A phenylalanine beside a tyrosine, at the end of a helix, marked the site on this target, a helix-turn-helix type 11 domain-containing protein from Actinomycetota. The binder was a nanobody (VHH). All structures were modelled, and the effects on binding are estimates that no experiment has tested.

Target sequence: MHDYRLIGAKEVASKLGVSKGTAYRIIRDLNADMEAEGKKTIPGKVDEGKFMLAYFADLPGRSAGDER

Starting nanobody: QVQLVETGGGLVQAGGSLRLSCATSGFTFTDYVMGWYRQAPGKERELVASIANGGFAKYADSVKGRFTISRDNAKNTISLEMNSLKPDDTAVYYCNIRHIITRRRGNWGQGTQVTVSS

Folding the sequences together gives this model.
């Protein structure tokens, strides 16, 4: 089951310890990846799951939830 | 250029504590999310804890409440304080990094062995 929680630049900046400008760049880059995968995006927001997988993900493991 | 060296492993009895350290060099420390990983024999490597610049940290469920990741930007080190150790924590522990812009991961080092006897 896919949970579509969107996060913005404020939360991205807070979690990564970067400026708001850098957070918007990160959001844009992650959304470009999602659009290349055929997924729709909203400017200035990013799927929380995509963000967490990009920076805080476990390595692929034995569990059923394969999040990259 | 990028170098990561793990130290602090050893043999400890169940219930004991260890503190792992990762010395880093060759990069701008604050440009990276950093983490500790572990790999037990015959198993895949798994994330134990990660920490971003500014202190946000994420832990594997199996270590929450027992392990604490920290970073020292002045010393370019990452540490993992491990308390209430269990035999299931036995593994080689690795540190690694992920660049916040390029998302490239560093190369894996040799790691440090942690062995928890019952």

Residues are numbered sequentially along each chain, not by an antibody scheme, and both chains have an F56. At the start, binder V33 in CDR1 rested against the target's aromatic pair, Y55 and F56. CDR2 covered target K15, L16, G17, M52 and F56, while CDR3 reached target Y55 and the helix carrying R25, I26, L30 and D33. Each candidate was made from the working design, the best so far, and compared with it.

After R103N, the binder was predicted to bind far more loosely. In CDR3, R103 had formed a salt bridge with target D33 and lain against target L30 and Y55. Asparagine has neither the charge nor the reach for that job, a plausible cause, though the candidate gave no reliable pose to inspect. The starting sequence remained the working design.

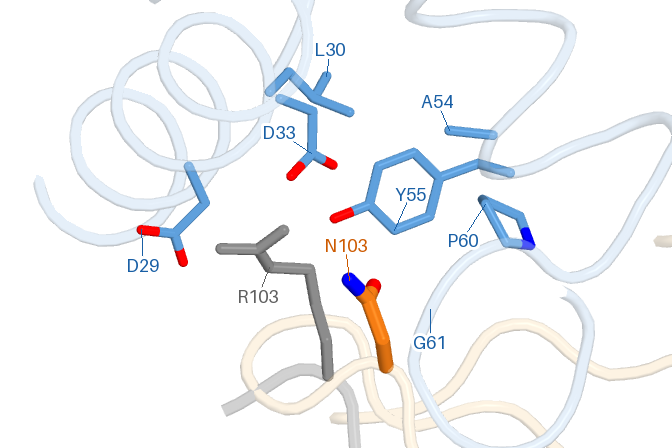
R103N, with the old side chain in gray, the new one in orange, and target residues including L30, D33 and Y55 in blue. These views use one predicted model apiece and draw its polar contacts as dashes; the text counts only contacts that most of the models share.

Predicted binding with K58Y improved. The CDR2 lysine had touched target M52 and F56, and tyrosine kept those contacts while adding target A57. Elsewhere, binder Y37 gained a hydrogen bond to target D58, and binder S50 settled against target F56 and bonded to its backbone. A broad ring probably suited this nonpolar patch better than a flexible, charged chain. K58Y entered the working design.

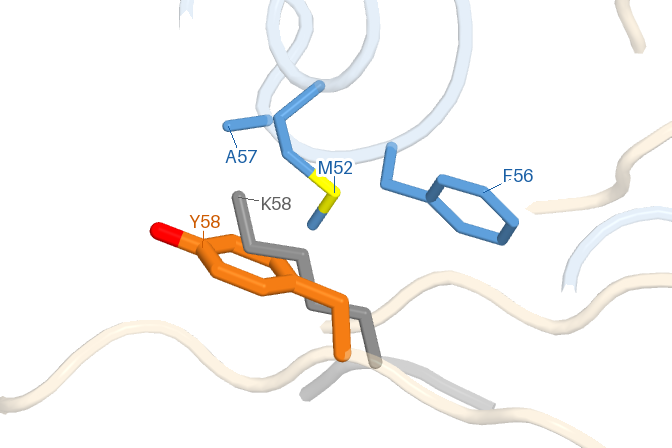
K58Y beside target M52, F56 and A57.

Edited by A52E/R105N, the binder was expected to hold the target much less strongly. In CDR2, A52 had sat against target L16 and F56, whereas glutamate, in a different pose, met target V18 and hydrogen-bonded to S19 and T22. In CDR3, R105 had made salt bridges with target D58 and E67, but asparagine only grazed target Y55 and D58. Either a charge in a nonpolar spot or the lost ion pairs could have been responsible. Neither swap was kept.

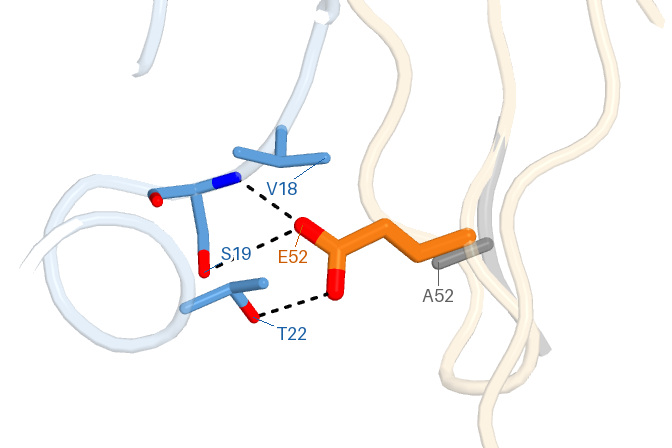
A52E near target V18, S19 and T22, with the old binder laid onto the new pose.

The F56Y candidate's computed affinity stayed about level with the working design's. Binder F56 in CDR2 had leaned on target K15, M52 and F56. Tyrosine lost the methionine contact but kept the others, suggesting that the ring mattered and the hydroxyl offered no net benefit. Phenylalanine stayed.

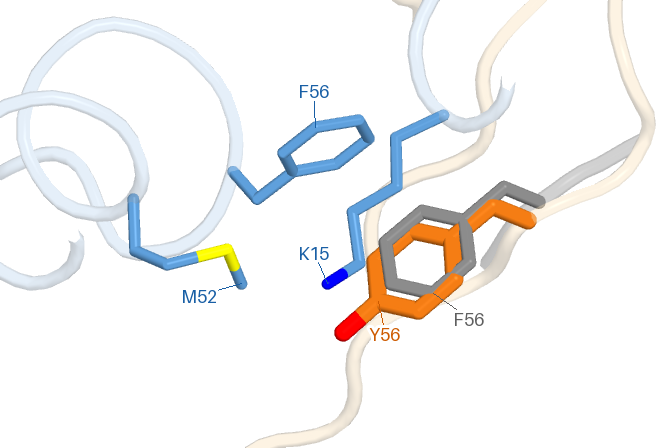
Binder F56Y beside target K15, M52 and F56.

The Y58M swap compromised predicted affinity. Methionine still reached target M52 and F56 but, like the original lysine, missed target A57. Being nonpolar was apparently not enough here, and the tyrosine's width and rigidity probably covered the patch better. The working design kept Y58.

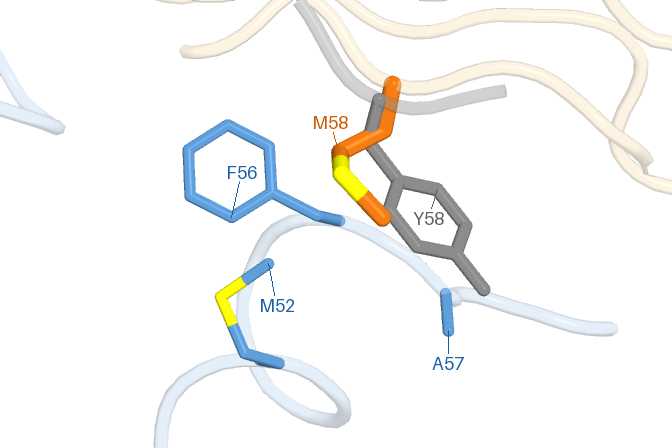
Y58M beside target M52, F56 and A57.

After F56D, the modelled binder bound much more loosely. The ring's contacts with target K15, M52 and F56 gave way to a faint brush with target S14 and K15. Binder L47 picked up target F56, but the hydrogen bonds from binder Y37 and S50 went, as did binder Y58's contact with target A57. A short carboxylate seemed a poor cover for this nonpolar surface, and the swap was dropped.

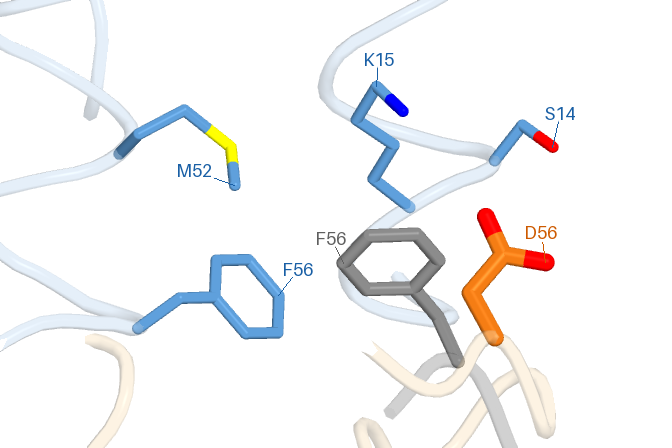
Binder F56D with target S14, K15, M52 and F56.

Computed binding with A52G improved. Alanine had pressed against target L16 and F56, while glycine hardly touched them or target K15. The gains lay elsewhere: binder N53 formed a backbone-to-backbone hydrogen bond with target L16, and binder I100 came against the same leucine. Removing the methyl group may have given CDR2 the room or flexibility to seat better. A52G joined K58Y in the working design.

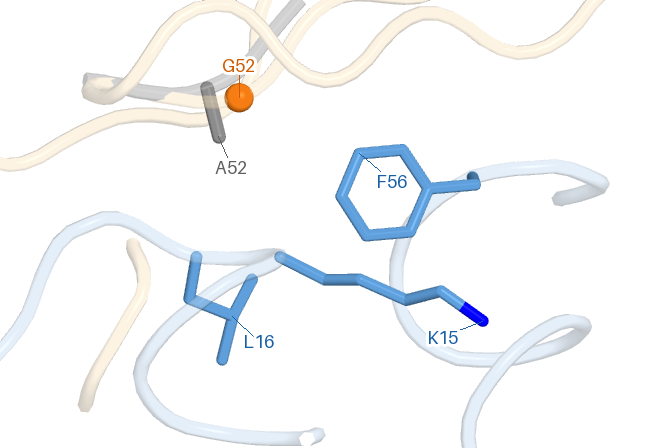
A52G beside target K15, L16 and F56.

With F56N swapped in, the binder was predicted to bind far less strongly. Asparagine left the patch of target K15, M52 and F56 and only skimmed target S14 and G17. The pose shifted, and despite some new contacts, binder V33 lost target Y55 and binder Y37 lost target D58 and P60. Since a neutral residue also fared badly, charge alone probably did not explain the aspartate result. The swap was discarded.

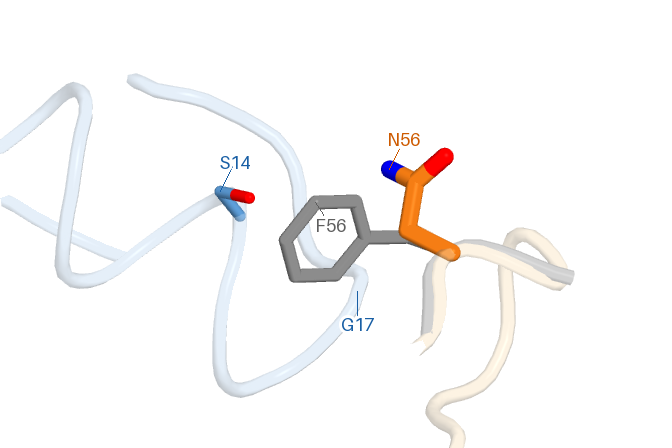
Binder F56N near target S14 and G17, with the old binder superposed on the new pose.

The N53H candidate's predicted affinity sank below the working design's. In CDR2, N53 had hydrogen-bonded to the backbone of target L16 and G17, whereas histidine merely rested on G17. The bulkier ring may have pulled the loop out of register with the target backbone. Asparagine was retained.

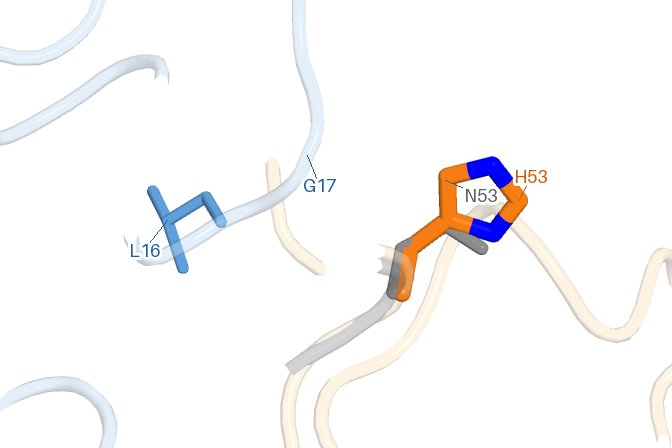
N53H beside target L16 and G17.

The S50P/T102V swaps severely compromised modelled affinity. Proline in CDR2 still touched target F56 but could not donate serine's hydrogen bond to its backbone. In the framework, binder Y37 lost target D58 and P60, and binder R45 also lost P60. Position 102 in CDR3 had no lasting target contact before or after, so proline was the likelier cause, although it was not tested alone. Both swaps were dropped.

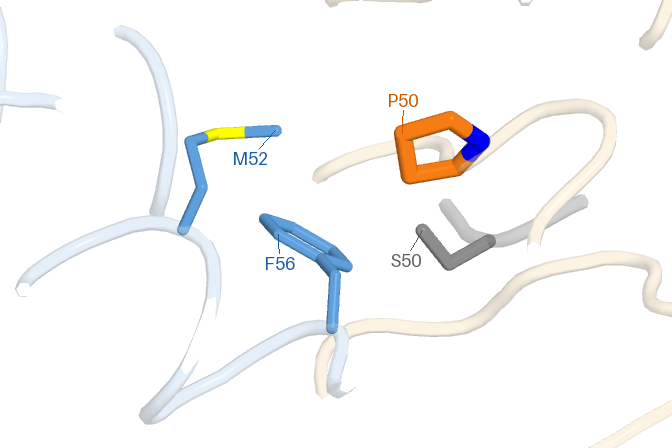
S50P beside target M52 and F56.

After G52L, the binder was expected to bind far more loosely. Leucine reached target K15, F51 and F56 from a position where glycine had made little contact. Other contacts appeared too, but binder Y37 gave up target D58 for the backbone of target F56, and both it and binder R45 lost target P60. Bulk here probably propped the framework out of position, at a cost greater than any local gain. Glycine stayed.

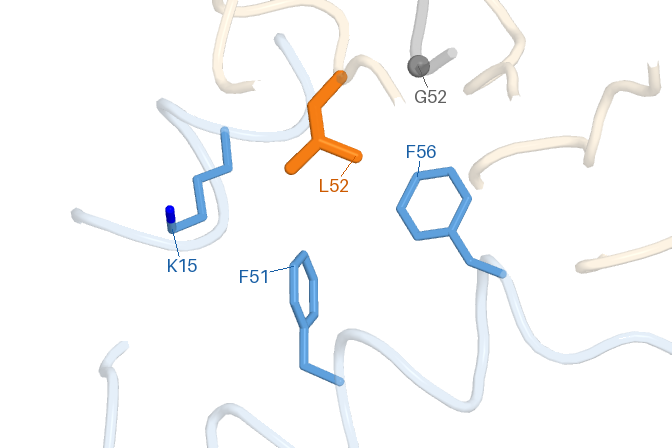
G52L beside target K15, F51 and F56.

Predicted binding with R103N, now tried on the K58Y/A52G background, worsened. This time there was a pose to read: asparagine only brushed target A54 and Y55, without arginine's salt bridge to target D33 or its snug contact with L30 and Y55. That supported the inference that the position needed length and positive charge. Arginine was kept.

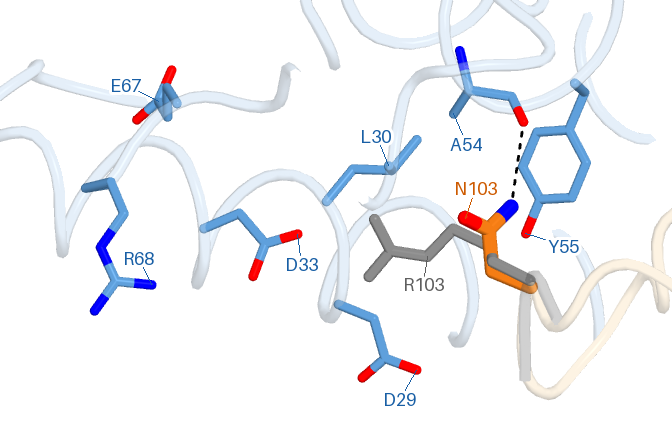
R103N among target residues including L30, D33, A54 and Y55.

Edited by G54H, the binder was predicted to bind about as strongly as before. The CDR2 glycine had scarcely met target L16 and G17. Histidine lay against target G17, and binder N53 now did too. The position appeared to have room for a side chain, but the added contact brought no clear benefit, and the swap was not carried forward.

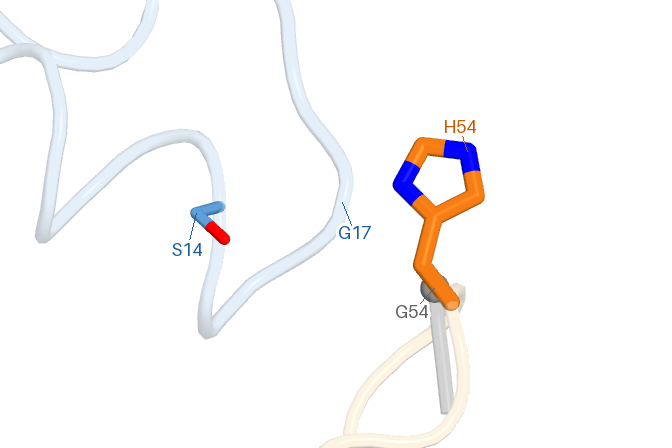
G54H beside target S14 and G17.

The F56Q candidate's computed affinity fell far below the working design's. Glutamine traded the ring's hold on target K15, M52 and F56 for a glancing touch of target S14 and K15. The pose moved, and binder Y37 and R45 came away from the target's D58 to P60 loop. A longer amide seemed no more able than asparagine to replace an aromatic face, and it was set aside.

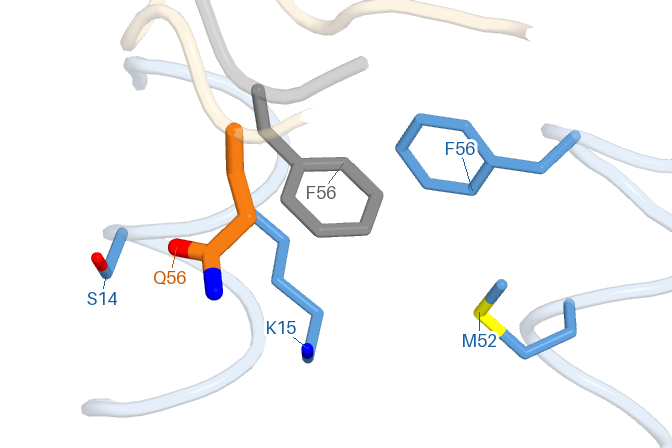
Binder F56Q with target S14, K15, M52 and F56.

The N53V/G54N swaps boosted predicted affinity. Valine gave up asparagine's hydrogen bond to target G17 but kept the backbone-to-backbone bond with target L16, which histidine had lost, and nestled against both residues. The new N54 made firmer contact with target G17 than glycine had, and binder R98 gained contact with target Y55. Closer packing with the backbone pairing intact may explain the gain, though neither swap could be credited alone. Both entered the working design.

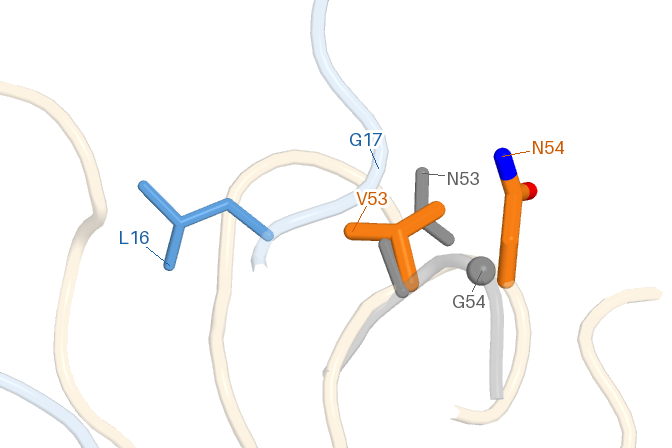
N53V/G54N beside target L16 and G17.

After S50D/F56L, the binder was computed to bind much more loosely. No dependable pose emerged, so the new contacts were unknown. Aspartate would be ill suited to replace serine as a donor to the backbone of target F56, and leucine lacks the flat ring that had covered target K15, M52 and F56. Their effects could not be separated, and neither was kept.

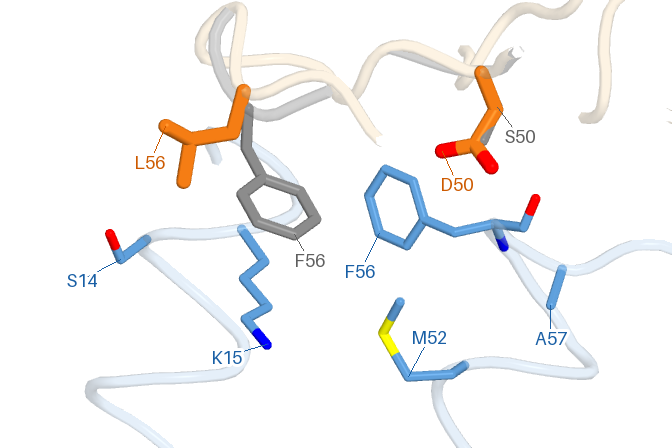
Binder S50D/F56L laid onto the earlier design's pose, with target S14, K15, M52, F56 and A57.

Modelled binding with F56D, repeated on the updated working design, worsened sharply. Where phenylalanine had met target K15, M52 and F56, aspartate found no consistent partner. The pose slid, separating binder V33 from target Y55 and binder Y37 from target D58 and P60. The nearby swaps had apparently not made the ring dispensable, and it stayed.

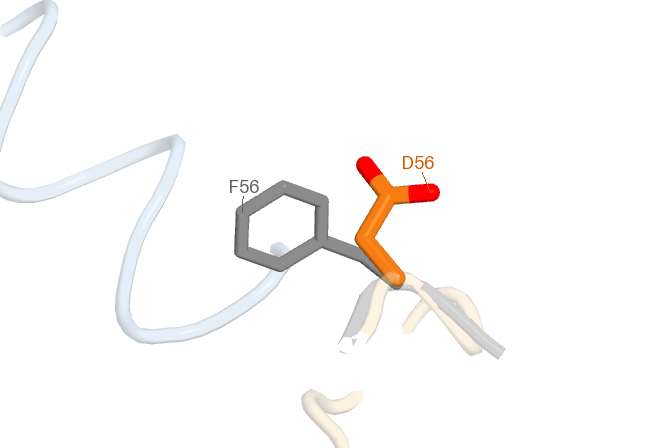
Binder F56D, with the old binder laid onto the new pose and no target residue close enough to be drawn.

With V33T/I100E swapped in, the binder was expected to bind far less strongly. V33 in CDR1 had touched target Y55 and F56, while I100 in CDR3 had lain against target L16 and V18 and hydrogen-bonded through its backbone to target Y55. The candidate could not be placed with confidence. Both swaps put polar groups where nonpolar ones had fitted, so either might have done the damage. The working design was unchanged.

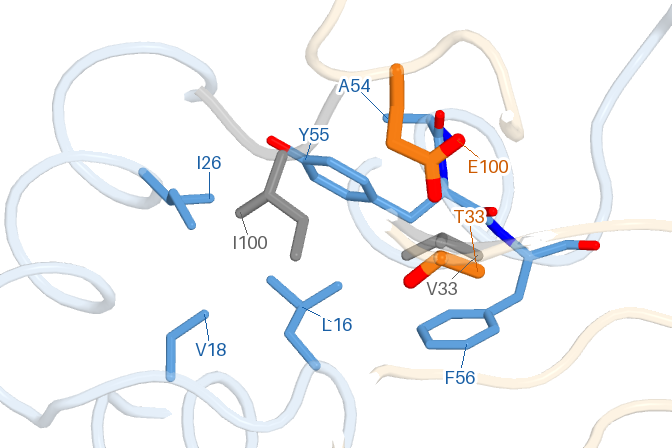
V33T/I100E laid onto the earlier design's pose, with target residues including L16, V18, Y55 and F56.

The V53M/F56I candidate's predicted affinity sank far below the working design's. Methionine lost valine's backbone bond with target L16 and only skimmed target L16, G17 and V18. Isoleucine left the phenylalanine's patch and just reached target S14. In the shifted pose, binder V33, Y37 and L47 lost target Y55, P60 and A57, respectively. This resembled other candidates lacking the ring, but methionine may have shared the blame. Both swaps were dropped.

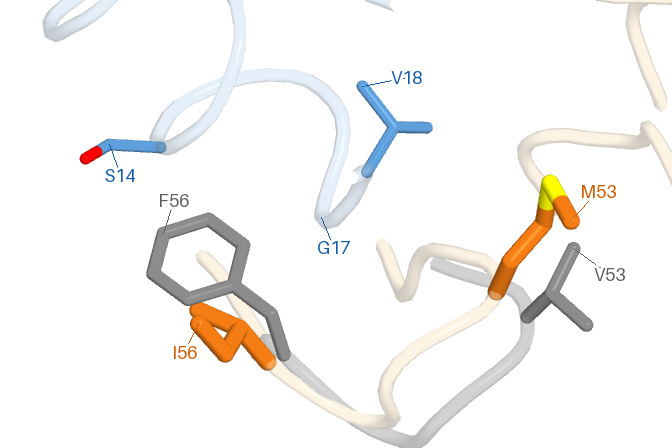
Binder V53M/F56I near target S14, G17 and V18, with the old binder superposed on the new pose.

The best design overall carried A52G/N53V/G54N/K58Y. It was predicted to bind far better than the starting nanobody, and its interface was modelled with confidence.

Final sequence: QVQLVETGGGLVQAGGSLRLSCATSGFTFTDYVMGWYRQAPGKERELVASIGVNGFAYYADSVKGRFTISRDNAKNTISLEMNSLKPDDTAVYYCNIRHIITRRRGNWGQGTQVTVSS

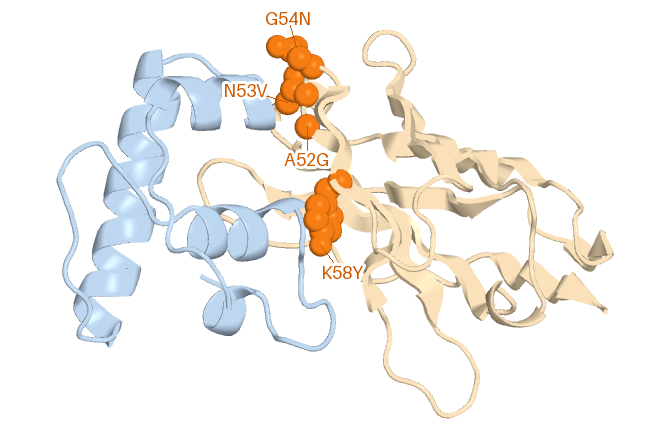
The whole final complex, with the target in pale blue, the binder in pale orange and the side chains that differ from the start as orange spheres.

The predictions favored a binder that covered target M52 and F56 with aromatic rings: phenylalanine or tyrosine at binder position 56, and tyrosine at 58. Beside target L16 and G17, they favored glycine at binder position 52 and an intact backbone hydrogen bond from 53, with V53 and N54 supported only as a pair. At binder position 103 they preferred a long, positive side chain able to reach target D33. Binder V33 and I100 as nonpolar contacts, S50 as a small hydrogen-bond donor and R105 as a partner for target D58 and E67 also looked worth keeping, though each was changed only alongside another residue.

The swaps to avoid were small polar residues or glutamine in place of the ring at binder position 56, bulk at 52, histidine at 53 and a short neutral residue at 103. Extra local contact did not by itself improve predicted binding. The favored designs fitted CDR2 to the target while leaving framework Y37 seated on the target loop around D58.